# A nanobody against a Roseovarius DUF6455 protein

The surface our nanobody covers is a patch of helix and loop, with aromatic and aliphatic side chains bordered by acidic ones. It belongs to a DUF6455 family protein from an unclassified Roseovarius, and our sequence may be just one domain.

The target: MKHDVIGSEQDHTMLLQTMGKVVEVDFAAVFDAEALDLEEWSGMVTSCRGCEWVSGCRKWLRAAKRGDECPMQCRNRATLAGLSAKQGAVA

The starting nanobody: QVQLQESGGGLVQPGGSLRLSCTASESDLPLLMMGWYRQISGKERELVARIIFIFGLTDYSDSVKGRFTITRDNTKNTVYLQMNSLKRGDTAVYYCNARFETSGERFDIWGQGTQVTVSS

Computed backbone of the complex, before any changes:
């Protein structure tokens, strides 16, 4: 474990939002389903802020298309996949 | 106790514009979301527009996309709804809504409602 680089909360929130759009997580549906509380969201942002692949993530997102699979380098990949599965339960 | 201060609304011709404002009183409780719902006569309240602060997300109903814009004043708990290209079908009572969290539970605060009437 070499570095835990802490980037800005605002930047990483935007990165997470953008990644979520690409992998088709509907955060409005997640909010309505209460599938992610404030503490859990804060943890996702904190994990993203410690990411050592930020430059790669930004480049990837600029080229990404809606429906693309979350890159293996994303620390929140498993969590985003879980949210995608849960959002389908909301009427 | 948290209270919402609403302003704006009124009577406008089709194609006109209005701006609504809503300010939540100060609170130590986490504020998760603010926005507007509307009640068209004879129908249930429906989402118009909201900002989900915890995800940094703006959410609009399909019927208002491209015509309405919700924004936040970052220095206070205030949101604005700019309503352009108004149609007769937008006539409704518009309720400001704020959602807070306490001890892992969510609760809503509602405004008193603001009448918007689109008529020639």
């Amino acid at each position: 474990m070499k570095h835990d680089v802490i980037g800005s909360e605002q930047d990483h929130t935007m990165l997470l939002q953008t990644m979520g759009k690409v992998v088709e997580v509907d955060f409005a549906a997640v909010f309505d389903a209460e599938a992610l509380d404030l503490e859990e969201w804060s943890g996702m942002v904190t994990s993203c802020r410690g990411c050592e692949w930020v430059s790669g993530c930004r480049k990837w997102l600029r080229a990404a298309k809606r429906g693309d699979e979350c890159p293996m380098q994303c620390r929140n990949r498993a969590t985003l996949a879980g949210l995608s599965a849960k959002q389908g339960a909301v009427a | 106790q948290v209270q919402l201060q609403e302003s704006g609304g009124g009577l406008v011709q089709p194609g006109g514009s209005l701006r609504l404002s809503c300010t939540a009183s100060e609170s130590d409780l986490p504020l998760l979301m603010m926005g507007w719902y509307r009640q068209i006569s004879g129908k249930e309240r429906e989402l118009v527009a909201r900002i989900i602060f915890i995800f940094g997300l703006t959410d609009y109903s399909d019927s208002v996309k491209g015509r309405f814009t919700i924004t936040r004043d970052n220095t206070k708990n205030t949101v604005y709804l700019q309503m352009n290209s108004l149609k007769r079908g937008d006539t409704a009572v518009y309720y400001c809504n704020a959602r807070f969290e306490t001890s892992g539970e969510r609760f809503d605060i509602w405004g008193q409602g603001t009448q918007v009437t689109v008529s020639s």

Every complex we look at is a model, and every outcome is a prediction drawn from it. Residues are numbered sequentially along each chain, without an antibody numbering scheme.

At the outset, all three of the binder's CDR loops meet the target's Phe31, and CDR2 also reaches the target's Gln17, Phe27 and Trp41. We make each mutant from the best design so far, the baseline, and compare it with that design.

## Asp59Ile

Asp59Ile ranks lower, and the model cannot place it reliably. The binder's Asp59, in CDR2, only grazes the target's Ala28, so the contacts do not explain the loss.

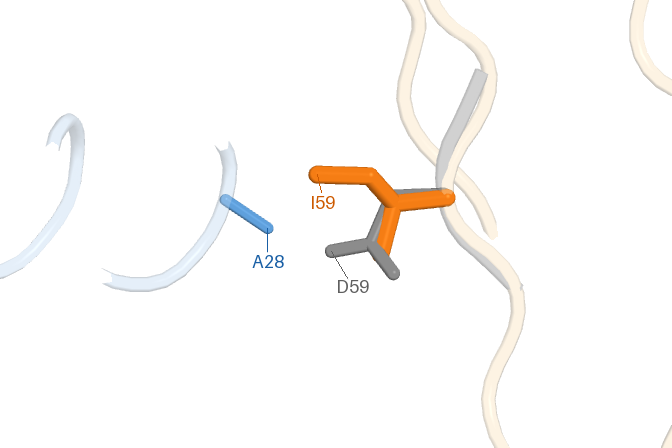
Asp59Ile is laid onto the earlier pose near target Ala28, with the old side chain gray, the new orange and the target's residues blue. The close-ups each come from a single predicted structure, whose polar contacts are dashed; the text follows the consensus of the predictions, so the two can differ.

## Pro30Lys

With Pro30Lys, computed binding goes down. Proline in CDR1 rests against the target's Leu38, which lysine hardly reaches. The binder's Arg99 gains a salt bridge to target Asp32, but CDR2 loses contacts, including the backbone hydrogen bond to target Trp41. The rigid proline ring may help position the loops.

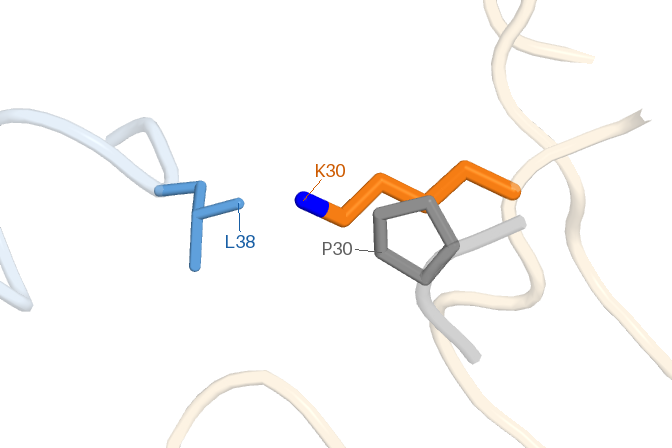
Pro30Lys is shown beside target Leu38.

## Leu32Thr

The modelled interface deteriorates with Leu32Thr. This CDR1 leucine lies against the target's Phe31, while the shorter, more polar threonine just brushes it. The binder's Met33 loses that ring too, and Arg99's new salt bridge to target Asp32 apparently cannot compensate.

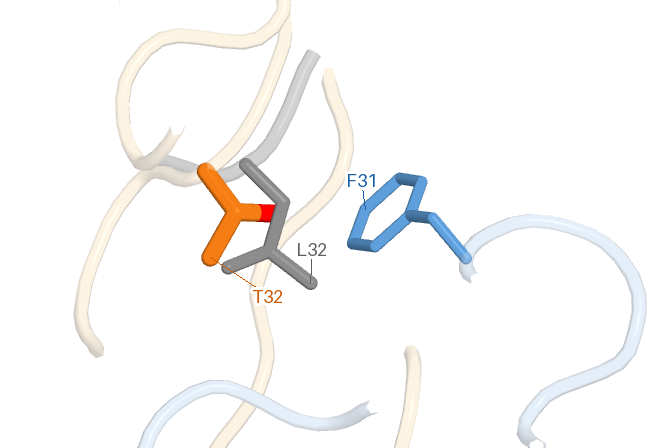
Leu32Thr is shown with target Phe31.

## Arg50Ile/Ile52Thr

Arg50Ile/Ile52Thr ranks far lower, with no dependable pose. In the baseline's CDR2, Arg50 forms a salt bridge with the target's Asp32, and Ile52 contacts the target's Ala28 and Phe31. We remove both a charge and some nonpolar surface, and this mutant cannot separate their effects.

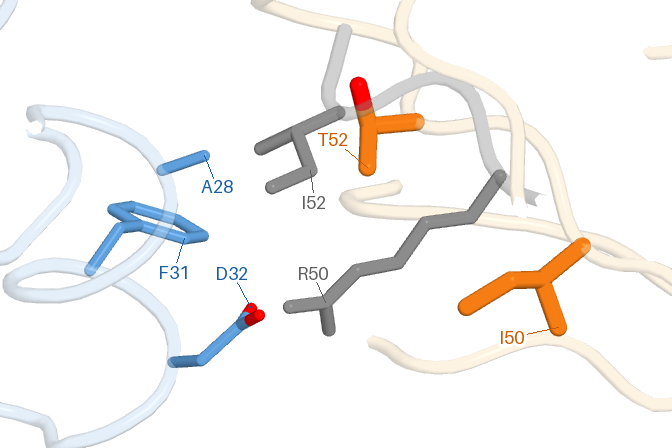
Arg50Ile/Ile52Thr is shown with target Ala28, Phe31 and Asp32.

## Phe55His

Phe55His is predicted to be severely damaging. The CDR2 phenylalanine nestles among the target's Phe27, Val30, Phe31, Leu36 and Trp41, with a backbone hydrogen bond to target Gln17. Histidine yields no reliable placement, probably because its smaller, polar ring suits this greasy pocket poorly.

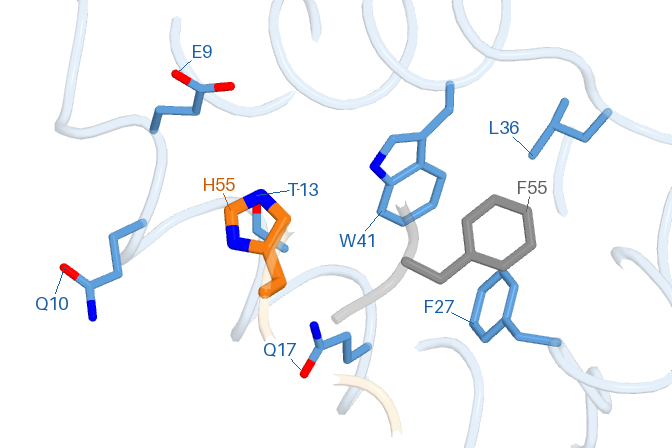
Phe55His is laid onto the earlier pose among target residues including Gln17, Phe27, Leu36 and Trp41.

## Pro30Val

Pro30Val ranks lower, and its position on the target is uncertain. Valine could in principle replace proline's nonpolar contact with target Leu38. Since lysine also falls short, proline's shape or backbone restraint may count for more than simple hydrophobicity.

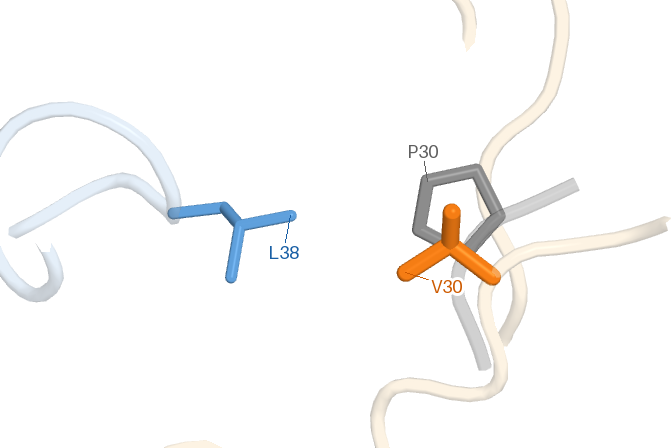
Pro30Val is laid onto the earlier pose beside target Leu38.

## Leu31Ile/Ile54Met

With Leu31Ile/Ile54Met, the modelled interface improves. The binder's residue 31, in CDR1, has no consistent target contact in either form. In CDR2, Ile54 contacts the target's Phe31 and Leu38, whereas methionine lies along the target's Leu36, Asp37, Leu38 and Trp41 and keeps the backbone hydrogen bond to Trp41.

The longer, flexible chain may follow this surface better, though neither mutation is tested alone. Both enter the baseline.

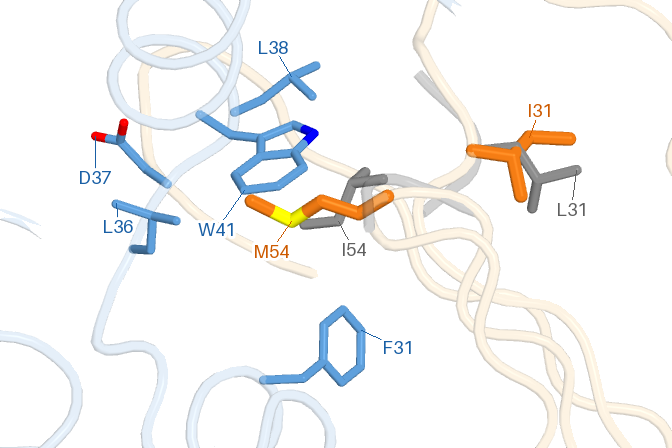
Leu31Ile/Ile54Met is shown with target Phe31, Leu36, Asp37, Leu38 and Trp41.

## Arg106Leu

Computed binding goes down sharply for Arg106Leu, which finds no convincing pose. This CDR3 arginine hydrogen-bonds to the backbone of the target's Phe31 and Leu36 and leans on its Phe31 and Glu34. Leucine's side chain cannot donate hydrogen bonds or complement the nearby acid, which likely explains the drop.

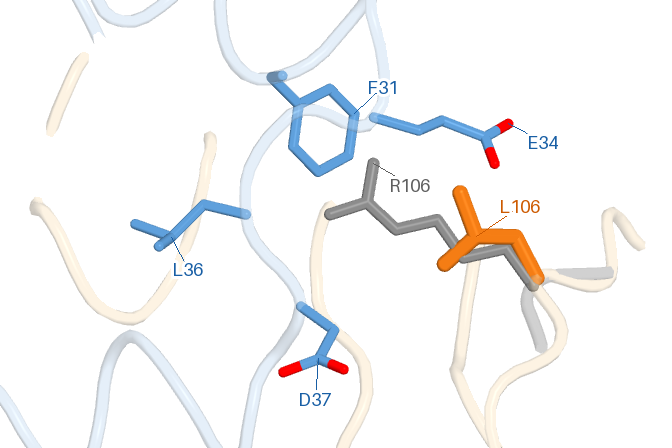
Arg106Leu is laid onto the earlier pose near target Phe31, Glu34, Leu36 and Asp37.

## Arg50Ile

On its own, Arg50Ile ranks far lower, again without a reliable pose. The binder's Ile52 is intact this time, so replacing the arginine is sufficient. The likely cost is its salt bridge to target Asp32.

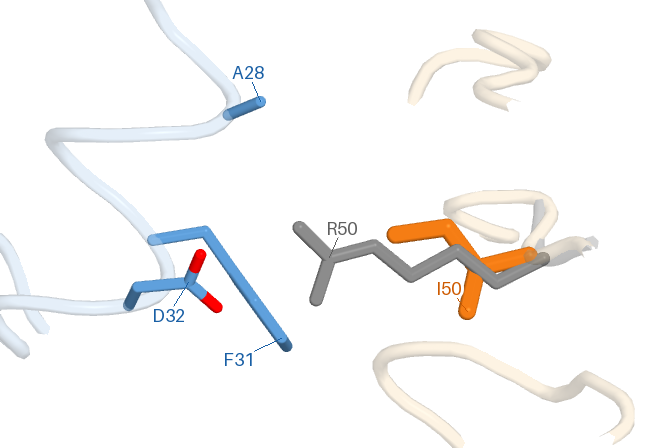
Arg50Ile is laid onto the earlier pose near target Ala28, Phe31 and Asp32.

## Gly56Met

Gly56Met is predicted to be advantageous. Glycine in CDR2 only skims the target's Gln17. Methionine extends onto a target helix at Gln10, Thr13 and Met14, and there is now a backbone hydrogen bond to Gln17.

The binder's Ile52 lets go of target Ala28, and its Met54 of target Asp37, but the newly covered surface seems to outweigh that. We carry Met56 forward.

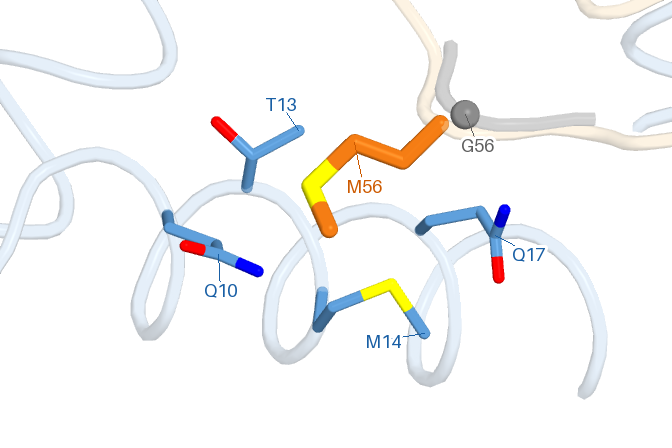
Gly56Met is shown against target Gln10, Thr13, Met14 and Gln17.

## Arg50Phe

The modelled interface deteriorates badly with Arg50Phe, and no placement is trustworthy. Phenylalanine offers bulk but cannot keep the salt bridge to target Asp32. As with isoleucine, nonpolar surface seems a poor substitute for charge.

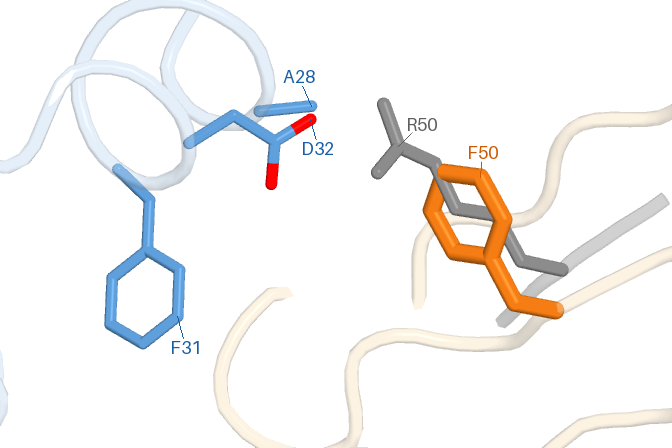
Arg50Phe is shown with target Ala28, Phe31 and Asp32.

## Pro30Asn/Glu101Lys

Pro30Asn/Glu101Lys ranks lower. Asparagine loses proline's contact with target Leu38. In the baseline's CDR3, Glu101 sits close to the like-charged target Asp37, yet it lies against that residue and target Leu38, and hydrogen-bonds to Leu38's backbone. Lysine makes only a glancing contact with Asp37.

The binder's Arg106 also loses its hydrogen bond to target Leu36. Reversing the charge looks attractive on paper, but with proline changed too, we cannot judge it separately.

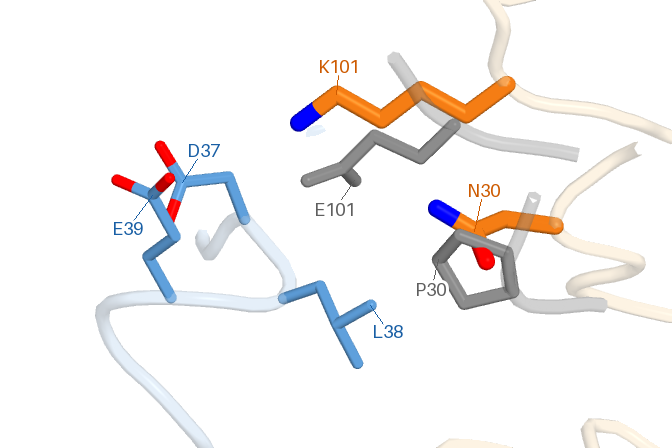
Pro30Asn/Glu101Lys is shown near target Asp37, Leu38 and Glu39.

## Leu32His/Arg106Glu

For Leu32His/Arg106Glu, computed binding goes down steeply and the pose is unresolved. Histidine puts a polar ring where the baseline's leucine contacts target Phe31 and Leu38. Glutamate cannot donate arginine's hydrogen bonds to the target backbone, and it would bring negative charge toward target Glu34. Either could be responsible.

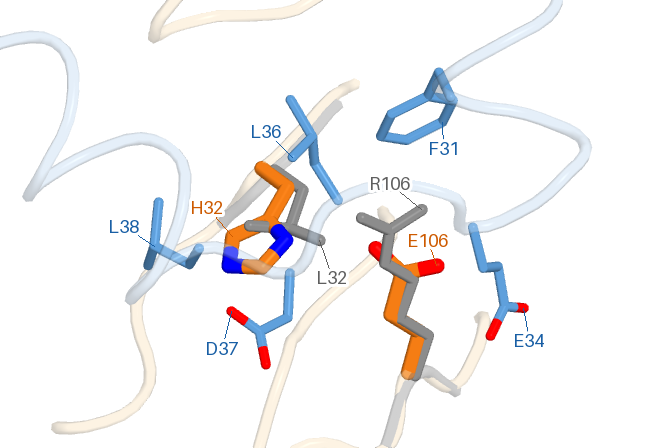
Leu32His/Arg106Glu is laid onto the earlier pose near target Phe31, Glu34, Leu36, Asp37 and Leu38.

## Phe107Val

Phe107Val is predicted to be tolerated, ranking about level with the baseline. Neither side chain at this CDR3 position keeps a lasting contact with the target, which fits the neutral result. We stay with phenylalanine.

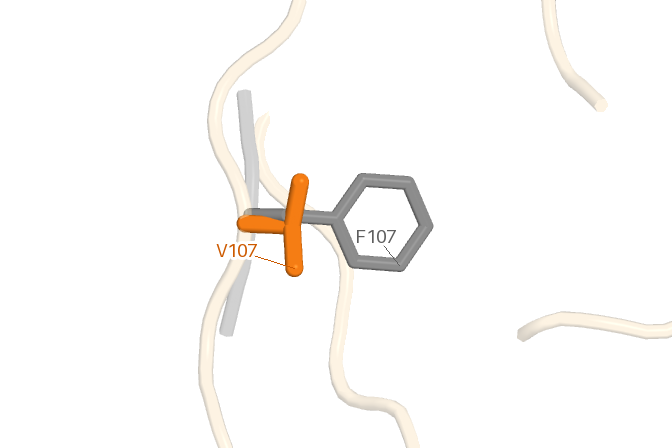
Phe107Val is shown with no target residue close enough to draw.

## Leu32Ser

Leu32Ser is predicted to be damaging. Serine still meets the target's Phe31 but loses its Leu38, and the binder's Met54 and Arg106 no longer rest on Phe31. As with threonine, a small polar residue appears to loosen the packing around that ring.

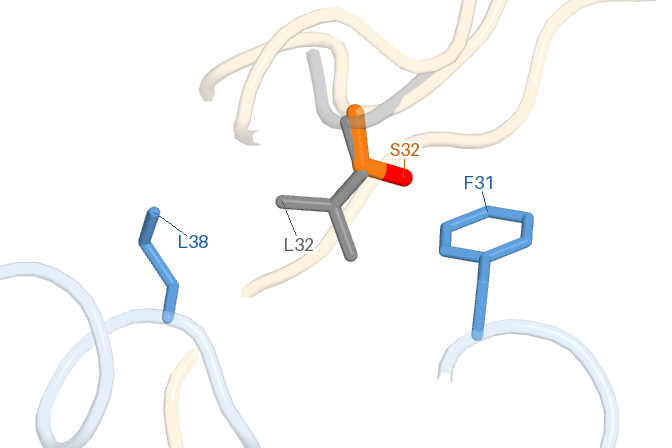
Leu32Ser is shown with target Phe31 and Leu38.

## Asp59Ser/Arg106Lys

Asp59Ser/Arg106Lys ranks far lower and has no well-defined pose. The binder's Asp59 has only its faint contact with target Ala28. Lysine keeps the positive charge but lacks the broad guanidinium group with which arginine can bridge the target backbone at Phe31 and Leu36. That geometry may matter, but changing Asp59 alone also ranked lower, so the cause stays open.

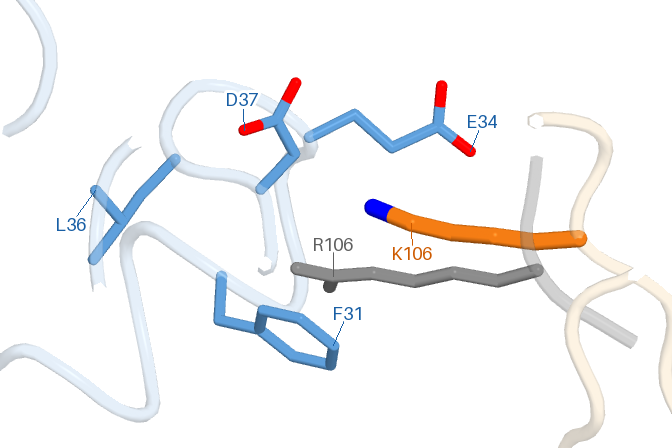
Arg106Lys is shown near target Phe31, Glu34, Leu36 and Asp37.

## Arg50Gln/Leu57Ile

With Arg50Gln/Leu57Ile, the modelled interface deteriorates greatly and no reliable pose remains. Glutamine is polar but neutral, so it cannot form the salt bridge to target Asp32. Isoleucine changes the branching where CDR2's Leu57 meets target Phe27 and Ala28. Losing arginine could suffice, leaving isoleucine's own effect unknown.

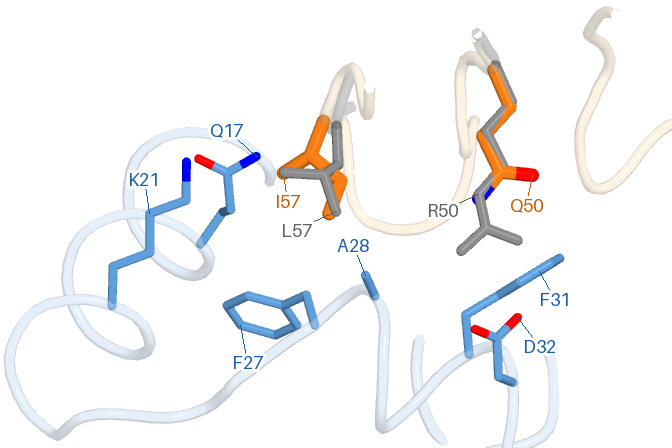
Arg50Gln/Leu57Ile is laid onto the earlier pose near target residues including Phe27, Ala28, Phe31 and Asp32.

## What this target wants from a binder

Our best design carries Leu31Ile/Ile54Met/Gly56Met. It ranks far higher than the start, and its interface is modelled with confidence.

Its sequence: QVQLQESGGGLVQPGGSLRLSCTASESDLPILMMGWYRQISGKERELVARIIFMFMLTDYSDSVKGRFTITRDNTKNTVYLQMNSLKRGDTAVYYCNARFETSGERFDIWGQGTQVTVSS

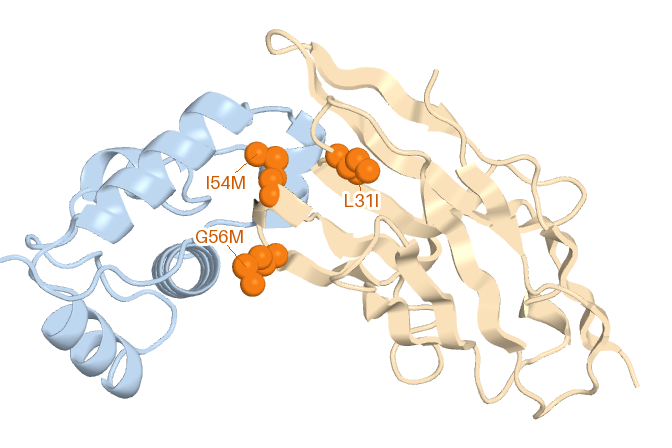
The whole final complex has the target in pale blue, the binder in pale orange and the side chains that differ from the start as orange spheres.

The predictions favor a nonpolar core around the target's Phe31, with the binder's Phe55 in the aromatic pocket and Leu32 spanning target Phe31 and Leu38. The binder's Met33, Ile52 and Leu57 add packing, though none is tested alone. Long, flexible side chains appear to suit the edges: Met56 reaches the helix around target Met14, and Met54, introduced together with Ile31, lies by target Trp41.

They also favor arginine at binder position 50, to pair with target Asp32, and at 106, to hydrogen-bond to the target backbone. The binder's Pro30 and Asp59 are best kept, the latter for reasons the contacts do not reveal, while position 107 accepts valine. What the models suggest avoiding is replacing either of those arginines, or putting smaller or polar side chains at binder positions 32 and 55.